# Tuning an antibody Fv against a DUF982 domain-containing protein

The target is a DUF982 domain-containing protein, or possibly one domain of it. The site consists of a short loop, carrying an aspartate, and the helices on either side.

Target sequence: MEVQSMLLNDVKWEKPVTISLQNGAPRIFNGVYEAFDFLQHEWPARGDRAHEQALRLCRASLMGDVAGEIARTAFVAASRQAHCLMEDKAEAPNTIAS

Starting Fv: VH: QVQLQESGPGLVKPSETLSLTCTVSGFSIKGKSWHWVRQAPGKGLEWLGVIFDADLPFYNTPFTSRLTISVDTSKNQFSLKLSSVTAADTAVYYCARLRVSGIQHWGQGTLVTVSS VL: EIVLTQSPDFQSVTPKEKVTITCRASQSVRNYLHWYQQKPDQSPKLLIKHASELASGIPSRFSGSGSGTDFTLTINSLEAEDAATYYCQQRLSFQITFGQGTKLEIK

Antibody residues are labelled HC (heavy chain) or LC (light chain) and numbered sequentially along each chain. Unlabelled residues belong to the target, whose loop runs from Gly64 to Ala67. Every structure and outcome here is a computed prediction, untested by experiment. Each mutant is built on and compared with the current lead, initially the starting Fv.

## 1. HC L56F/LC R30L

Here's my read on HC L56F/LC R30L: probably no real difference in affinity. In CDR-H2, HC Leu56 rests against Arg56, and phenylalanine extends that contact to Gln53 and Leu57. In CDR-L1, LC Arg30 forms salt bridges with Glu14 and Glu69, which leucine only grazes. The effects may cancel, or both may be small. Neither substitution is kept.

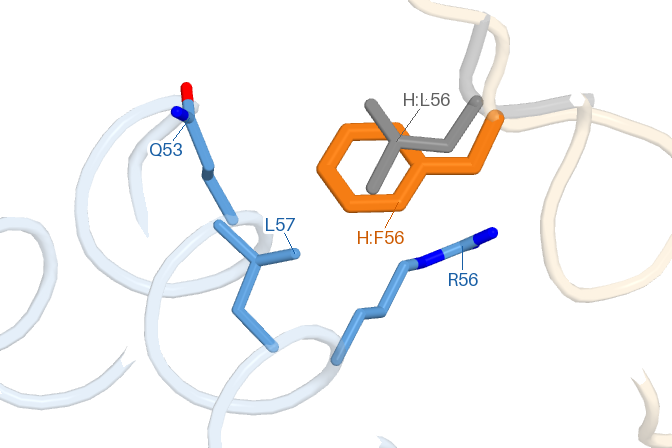
HC L56F beside Gln53, Arg56 and Leu57, with the old side chain gray, the new one orange and target residues blue. Each close-up shows one of several predicted models, with close polar atoms joined by dashes; the description keeps to bonds found in a majority of the models.

## 2. HC F58L/R99Q

By the model's reckoning, HC F58L/R99Q binds far more weakly than the current lead. HC Phe58 normally covers Leu57, while HC Arg99 in CDR-H3 hydrogen-bonds to the Met63 backbone, lies against Gly64 and pairs with Asp65. Glutamine cannot supply that charge, but the mutant has no reliable pose, and neither substitution can be blamed alone.

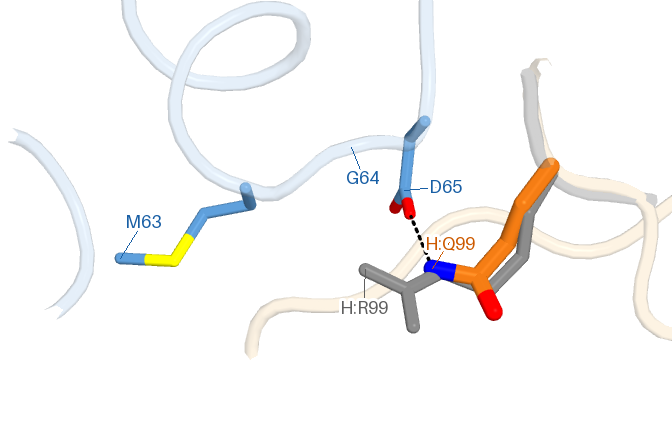
HC R99Q with Met63, Gly64 and Asp65.

## 3. HC R97I

Basically, HC R97I pushes predicted binding sharply downward. HC Arg97 provides CDR-H3's other salt bridge to Asp65. The mutant cannot be placed confidently, but isoleucine would presumably leave that carboxylate short of a charged partner.

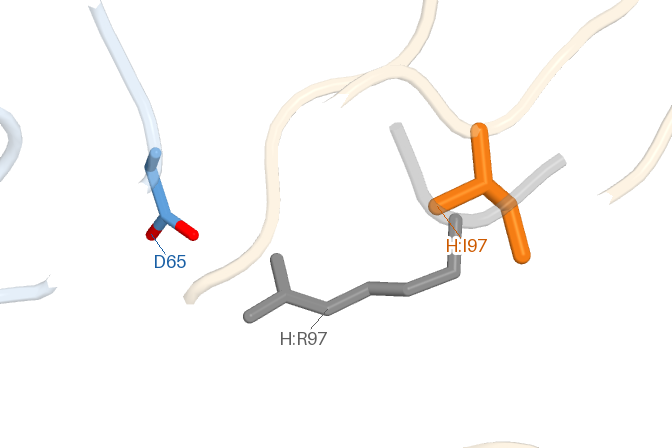
HC R97I with Asp65.

## 4. HC A54P/LC R91A

Next comes HC A54P/LC R91A, predicted to bind more tightly than the current lead. HC Ala54 has no steady contact, whereas proline brushes Arg56. In CDR-L3, LC Arg91 gives up a hydrogen bond to the Asp65 backbone, and alanine just reaches Ala67.

Nearby, HC Phe52 gains a backbone hydrogen bond to Arg56 and HC Leu56 meets Gln53, although HC Ser33 loses its packing against Asp65. Proline may steady CDR-H2, or alanine may relieve crowding. Both substitutions are carried forward.

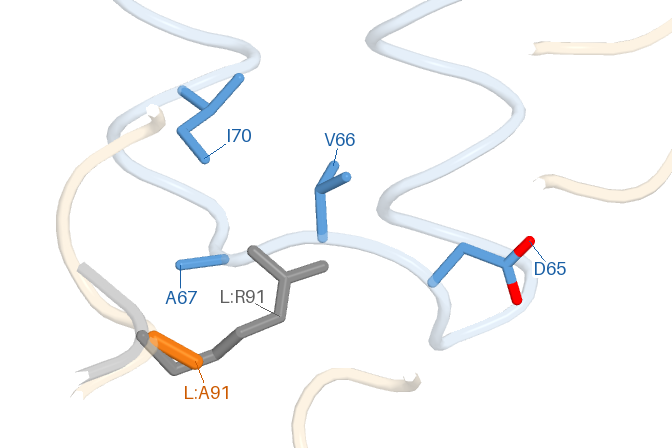
LC R91A with Asp65, Val66, Ala67 and Ile70.

## 5. HC R97N

My read on HC R97N is a probable large loss in affinity. The salt bridge to Asp65 is again removed, and no dependable pose emerges. Since polar asparagine fares badly just as isoleucine does, the position seems to need arginine's charge and reach.

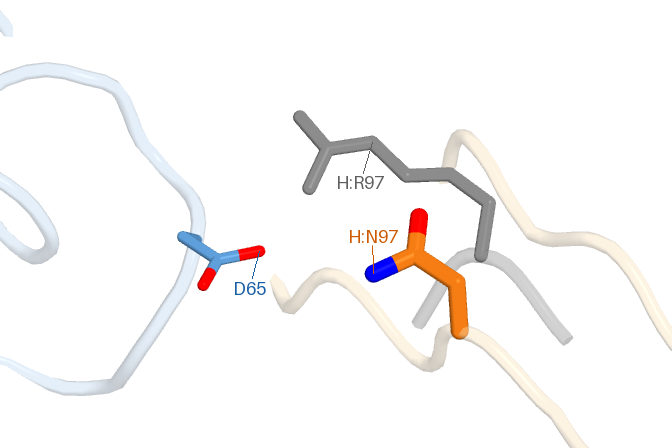
HC R97N with Asp65.

## 6. HC P57T

The model rates HC P57T about as good a binder as the current lead. Neither side chain makes a lasting target contact from this CDR-H2 position, which probably explains the tolerance. Proline stays.

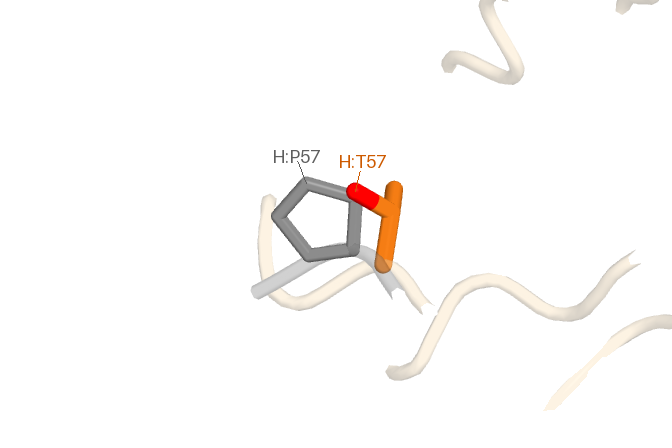
HC P57T, with no target residue near enough to draw.

## 7. LC L92I

Basically, LC L92I leaves predicted binding where it is. In CDR-L3, leucine and its isomer both lean on Glu69, so this contact appears indifferent to where the side chain branches. Leucine is retained.

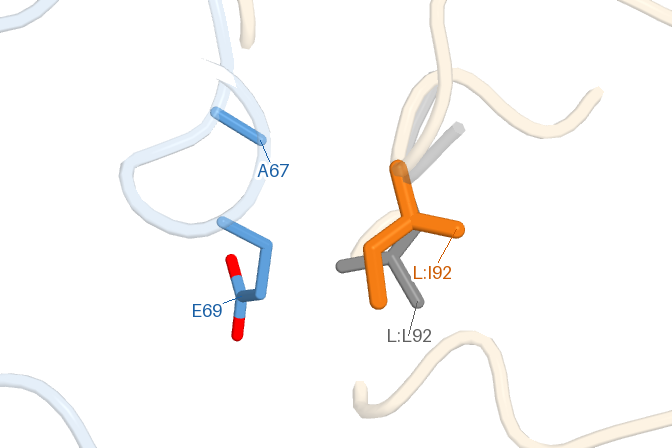
LC L92I with Ala67 and Glu69.

## 8. HC L56I

With HC L56I, the expected result is a far looser binder than the current lead. Leucine fits against Gln53 and Arg56, but the mutant yields no trustworthy pose. Isoleucine branches closer to the backbone and may distort CDR-H2. A swap that is harmless in one loop can be costly in another.

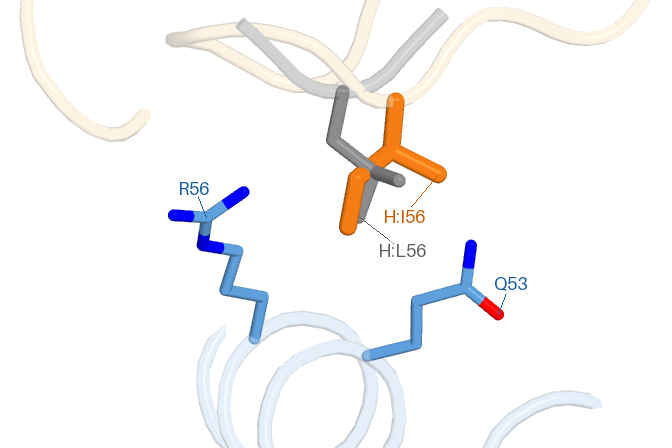
HC L56I with Gln53 and Arg56.

## 9. HC S33Y/L56F

Here's my read on HC S33Y/L56F: probably a steep loss in affinity. In CDR-H1, HC Ser33 hydrogen-bonds to Asp65 through both backbone and side chain. Tyrosine trades these bonds for packing against Ala60, Asp65 and Val66.

HC Phe56 touches Arg56 but not Gln53, and HC Phe52 loses Leu57, Ala60 and its backbone bond. New contacts, including a salt bridge from HC Asp53 to Arg56, apparently do not compensate. Crowding by tyrosine is plausible, though that substitution is not tested alone.

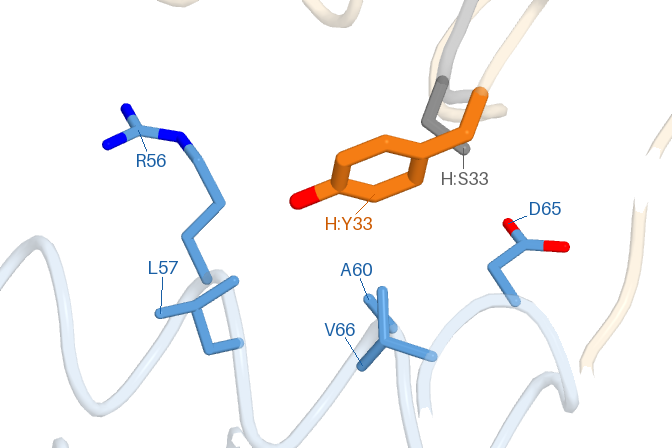
HC S33Y with Arg56, Leu57, Ala60, Asp65 and Val66.

## 10. HC F58S

By the model's reckoning, HC F58S is a weaker binder than the current lead. The ring lies against Leu57 and Ser98, while serine holds no steady contact. HC Phe52 and HC Asp53 also lose their backbone bonds to Arg56, suggesting that the ring helps seat CDR-H2 on the helix.

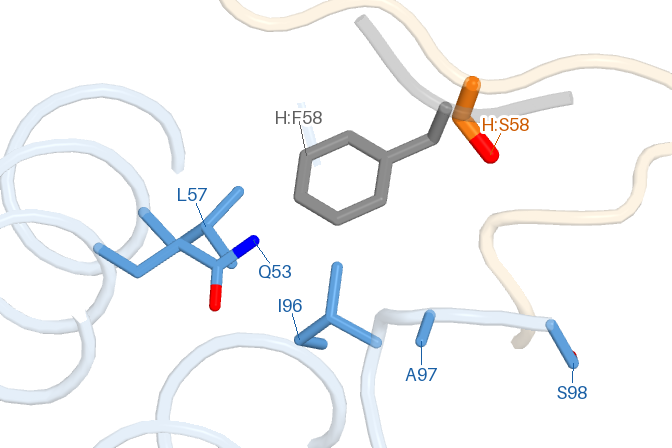
HC F58S with Gln53, Leu57 and Ser98 among its target neighbours.

## 11. LC L92F

In essence, LC L92F moves computed binding neither up nor down. Phenylalanine sits against Glu69 as leucine does, and its larger surface finds no additional partner. The current lead stands.

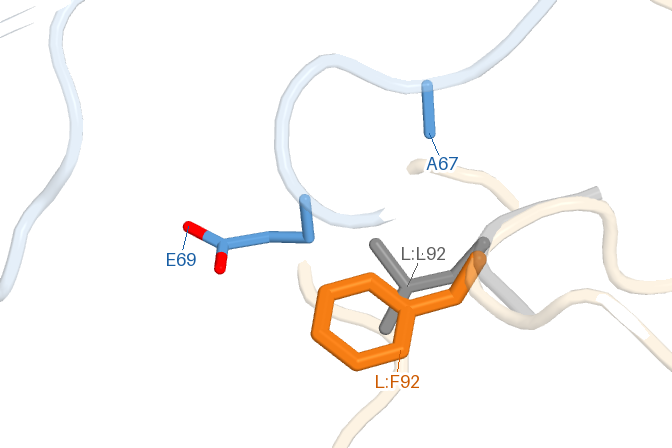
LC L92F with Ala67 and Glu69.

## 12. HC L56W

The mutant under evaluation is HC L56W, modelled as a looser binder than the current lead. Tryptophan keeps Gln53 and Arg56 and adds Leu57. However, HC Phe52 loses Leu57, and both it and HC Asp53 lose their backbone bonds to Arg56. The bulky ring seems to gain its contact at its neighbours' expense.

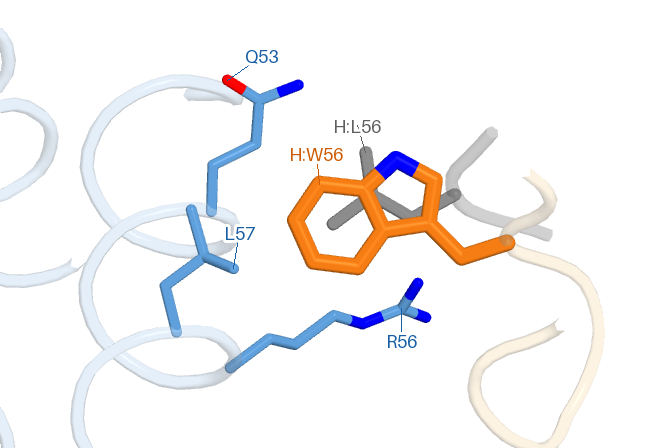
HC L56W with Gln53, Arg56 and Leu57.

## 13. LC F94L

My read on LC F94L is a probable gain in affinity. In CDR-L3, phenylalanine touches Leu57 and Ile70, whereas leucine keeps only Ile70, and LC Leu92 parts from Glu69. These losses do not explain the gain, though a smaller hydrophobic side chain may fit more comfortably. The substitution joins the current lead.

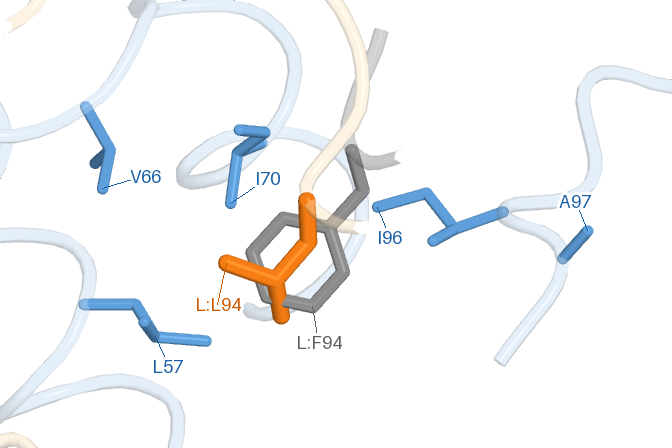
LC F94L with nearby target residues, including Leu57, Val66 and Ile70.

## 14. HC F58H/R99Y

The model judges HC F58H/R99Y a weaker binder than the current lead. The more polar histidine loses Leu57. Tyrosine merely skims Gly64 and Asp65, forfeiting arginine's salt bridge and its bond to Met63. HC Val100 also slips off Gly64, while LC Leu92 regains Glu69. Either substitution could account for the decline.

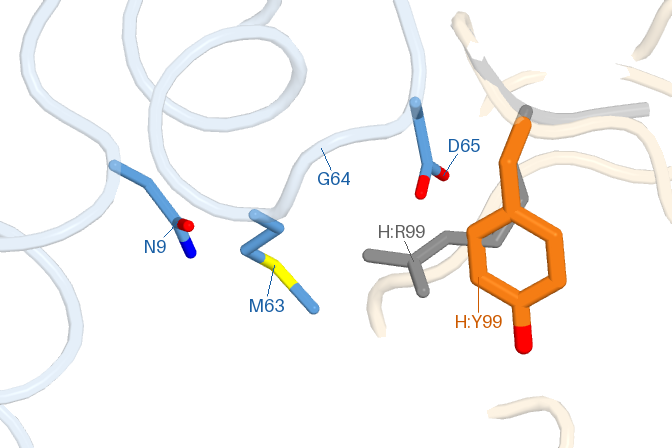
HC R99Y with Asn9, Met63, Gly64 and Asp65.

## 15. HC F52T

Basically, HC F52T drives predicted binding far downward. Phenylalanine spans a hydrophobic patch formed by Leu57, Ala60 and Val66, and its backbone bonds to Arg56. Threonine keeps none of this. HC Asp53 loses its backbone bond to Arg56 and HC Asp55 its salt bridge, so the ring probably anchors the surrounding loop.

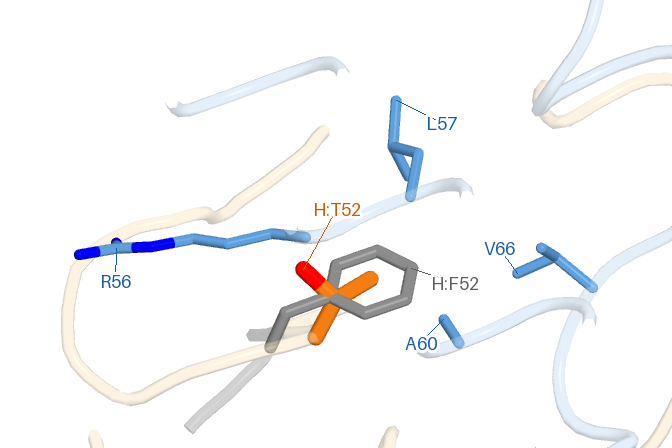
HC F52T with Arg56, Leu57, Ala60 and Val66.

## 16. LC R30L

Evaluated alone, LC R30L is predicted to bind more tightly than the current lead. Arginine lies against Glu14 and forms a salt bridge with it, while leucine only brushes Glu69. LC Leu92 recovers its own Glu69 contact, but that hardly explains the gain. This salt bridge appears dispensable, and the substitution is carried forward.

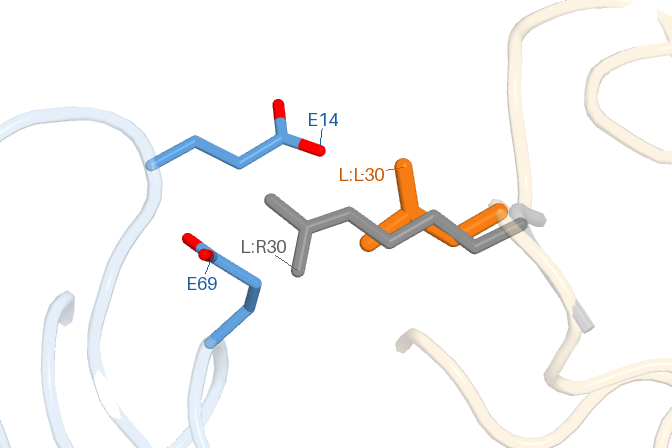
LC R30L with Glu14 and Glu69.

## 17. HC P54A/L98E

Here's my read on HC P54A/L98E: probably a major loss in affinity. HC Pro54 only grazes Arg56, as HC Leu98 does Asp65, and the mutant has no credible pose. Glutamate in CDR-H3 might repel Asp65, and removing proline might loosen CDR-H2, but their effects cannot be separated.

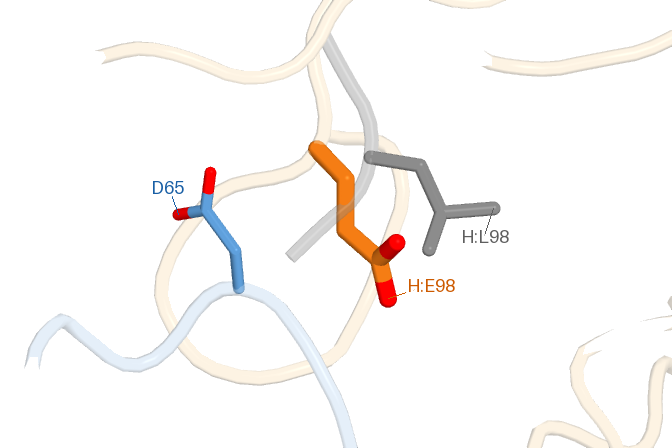
HC L98E near Asp65, with the mutant laid onto the earlier design's pose.

## 18. HC F52L/LC Y32P

By the model's reckoning, HC F52L/LC Y32P binds much more weakly than the current lead. HC Leu52 keeps the backbone bond to Arg56 but loses Leu57, Ala60 and Val66. In CDR-L1, LC Tyr32 rests on Ala67, which proline scarcely reaches. Both substitutions remove aromatic packing, and both may contribute.

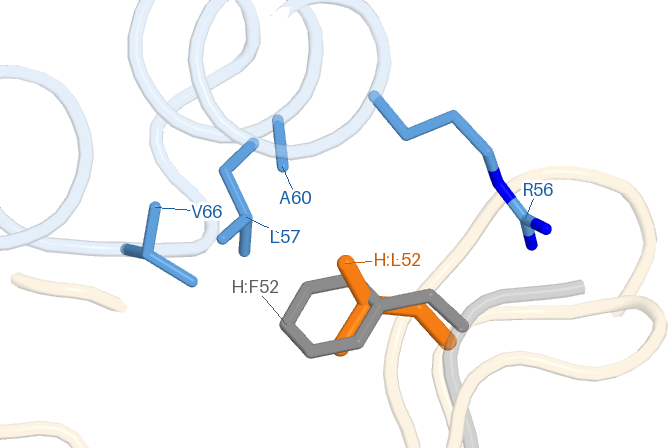
HC F52L with Arg56, Leu57, Ala60 and Val66.

## What this target wants from a binder

The best design is mutant 16, which carries HC A54P and LC R30L/R91A/F94L. It is predicted to bind far better than the starting Fv, with moderate confidence in the modelled interface.

Final Fv: VH: QVQLQESGPGLVKPSETLSLTCTVSGFSIKGKSWHWVRQAPGKGLEWLGVIFDPDLPFYNTPFTSRLTISVDTSKNQFSLKLSSVTAADTAVYYCARLRVSGIQHWGQGTLVTVSS VL: EIVLTQSPDFQSVTPKEKVTITCRASQSVLNYLHWYQQKPDQSPKLLIKHASELASGIPSRFSGSGSGTDFTLTINSLEAEDAATYYCQQALSLQITFGQGTKLEIK

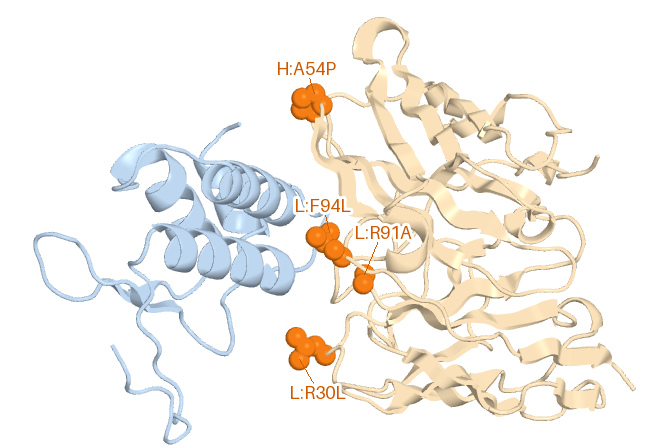
The final complex, with the target pale blue, the Fv pale orange and side chains that differ from the start as orange spheres.

At the target's loop, the predictions favor surrounding Asp65 with long, positive side chains at HC 97 and HC 99 and a small hydrogen-bonding one at HC 33. The evidence is clearest for HC Arg97, the only one of these substituted alone. HC Val100 and LC Tyr32 pack along the same loop.

At the preceding helix, they favor phenylalanine at HC 52 and HC 58 over the hydrophobic surface around Leu57. Leucine suits HC 56, while HC Asp55 and the CDR-H2 backbone hold Arg56. On the light chain, leucine is preferred to the starting residues at LC 30 and LC 94, and LC 92 accepts several hydrophobic side chains. HC Pro54 and LC Ala91 are supported as a pair.

The predictions argue against removing positive charge near Asp65, shrinking the CDR-H2 rings, or placing isoleucine or tryptophan at HC 56. More tentatively, they also discourage bulk at HC 33 and an acidic side chain at HC 98.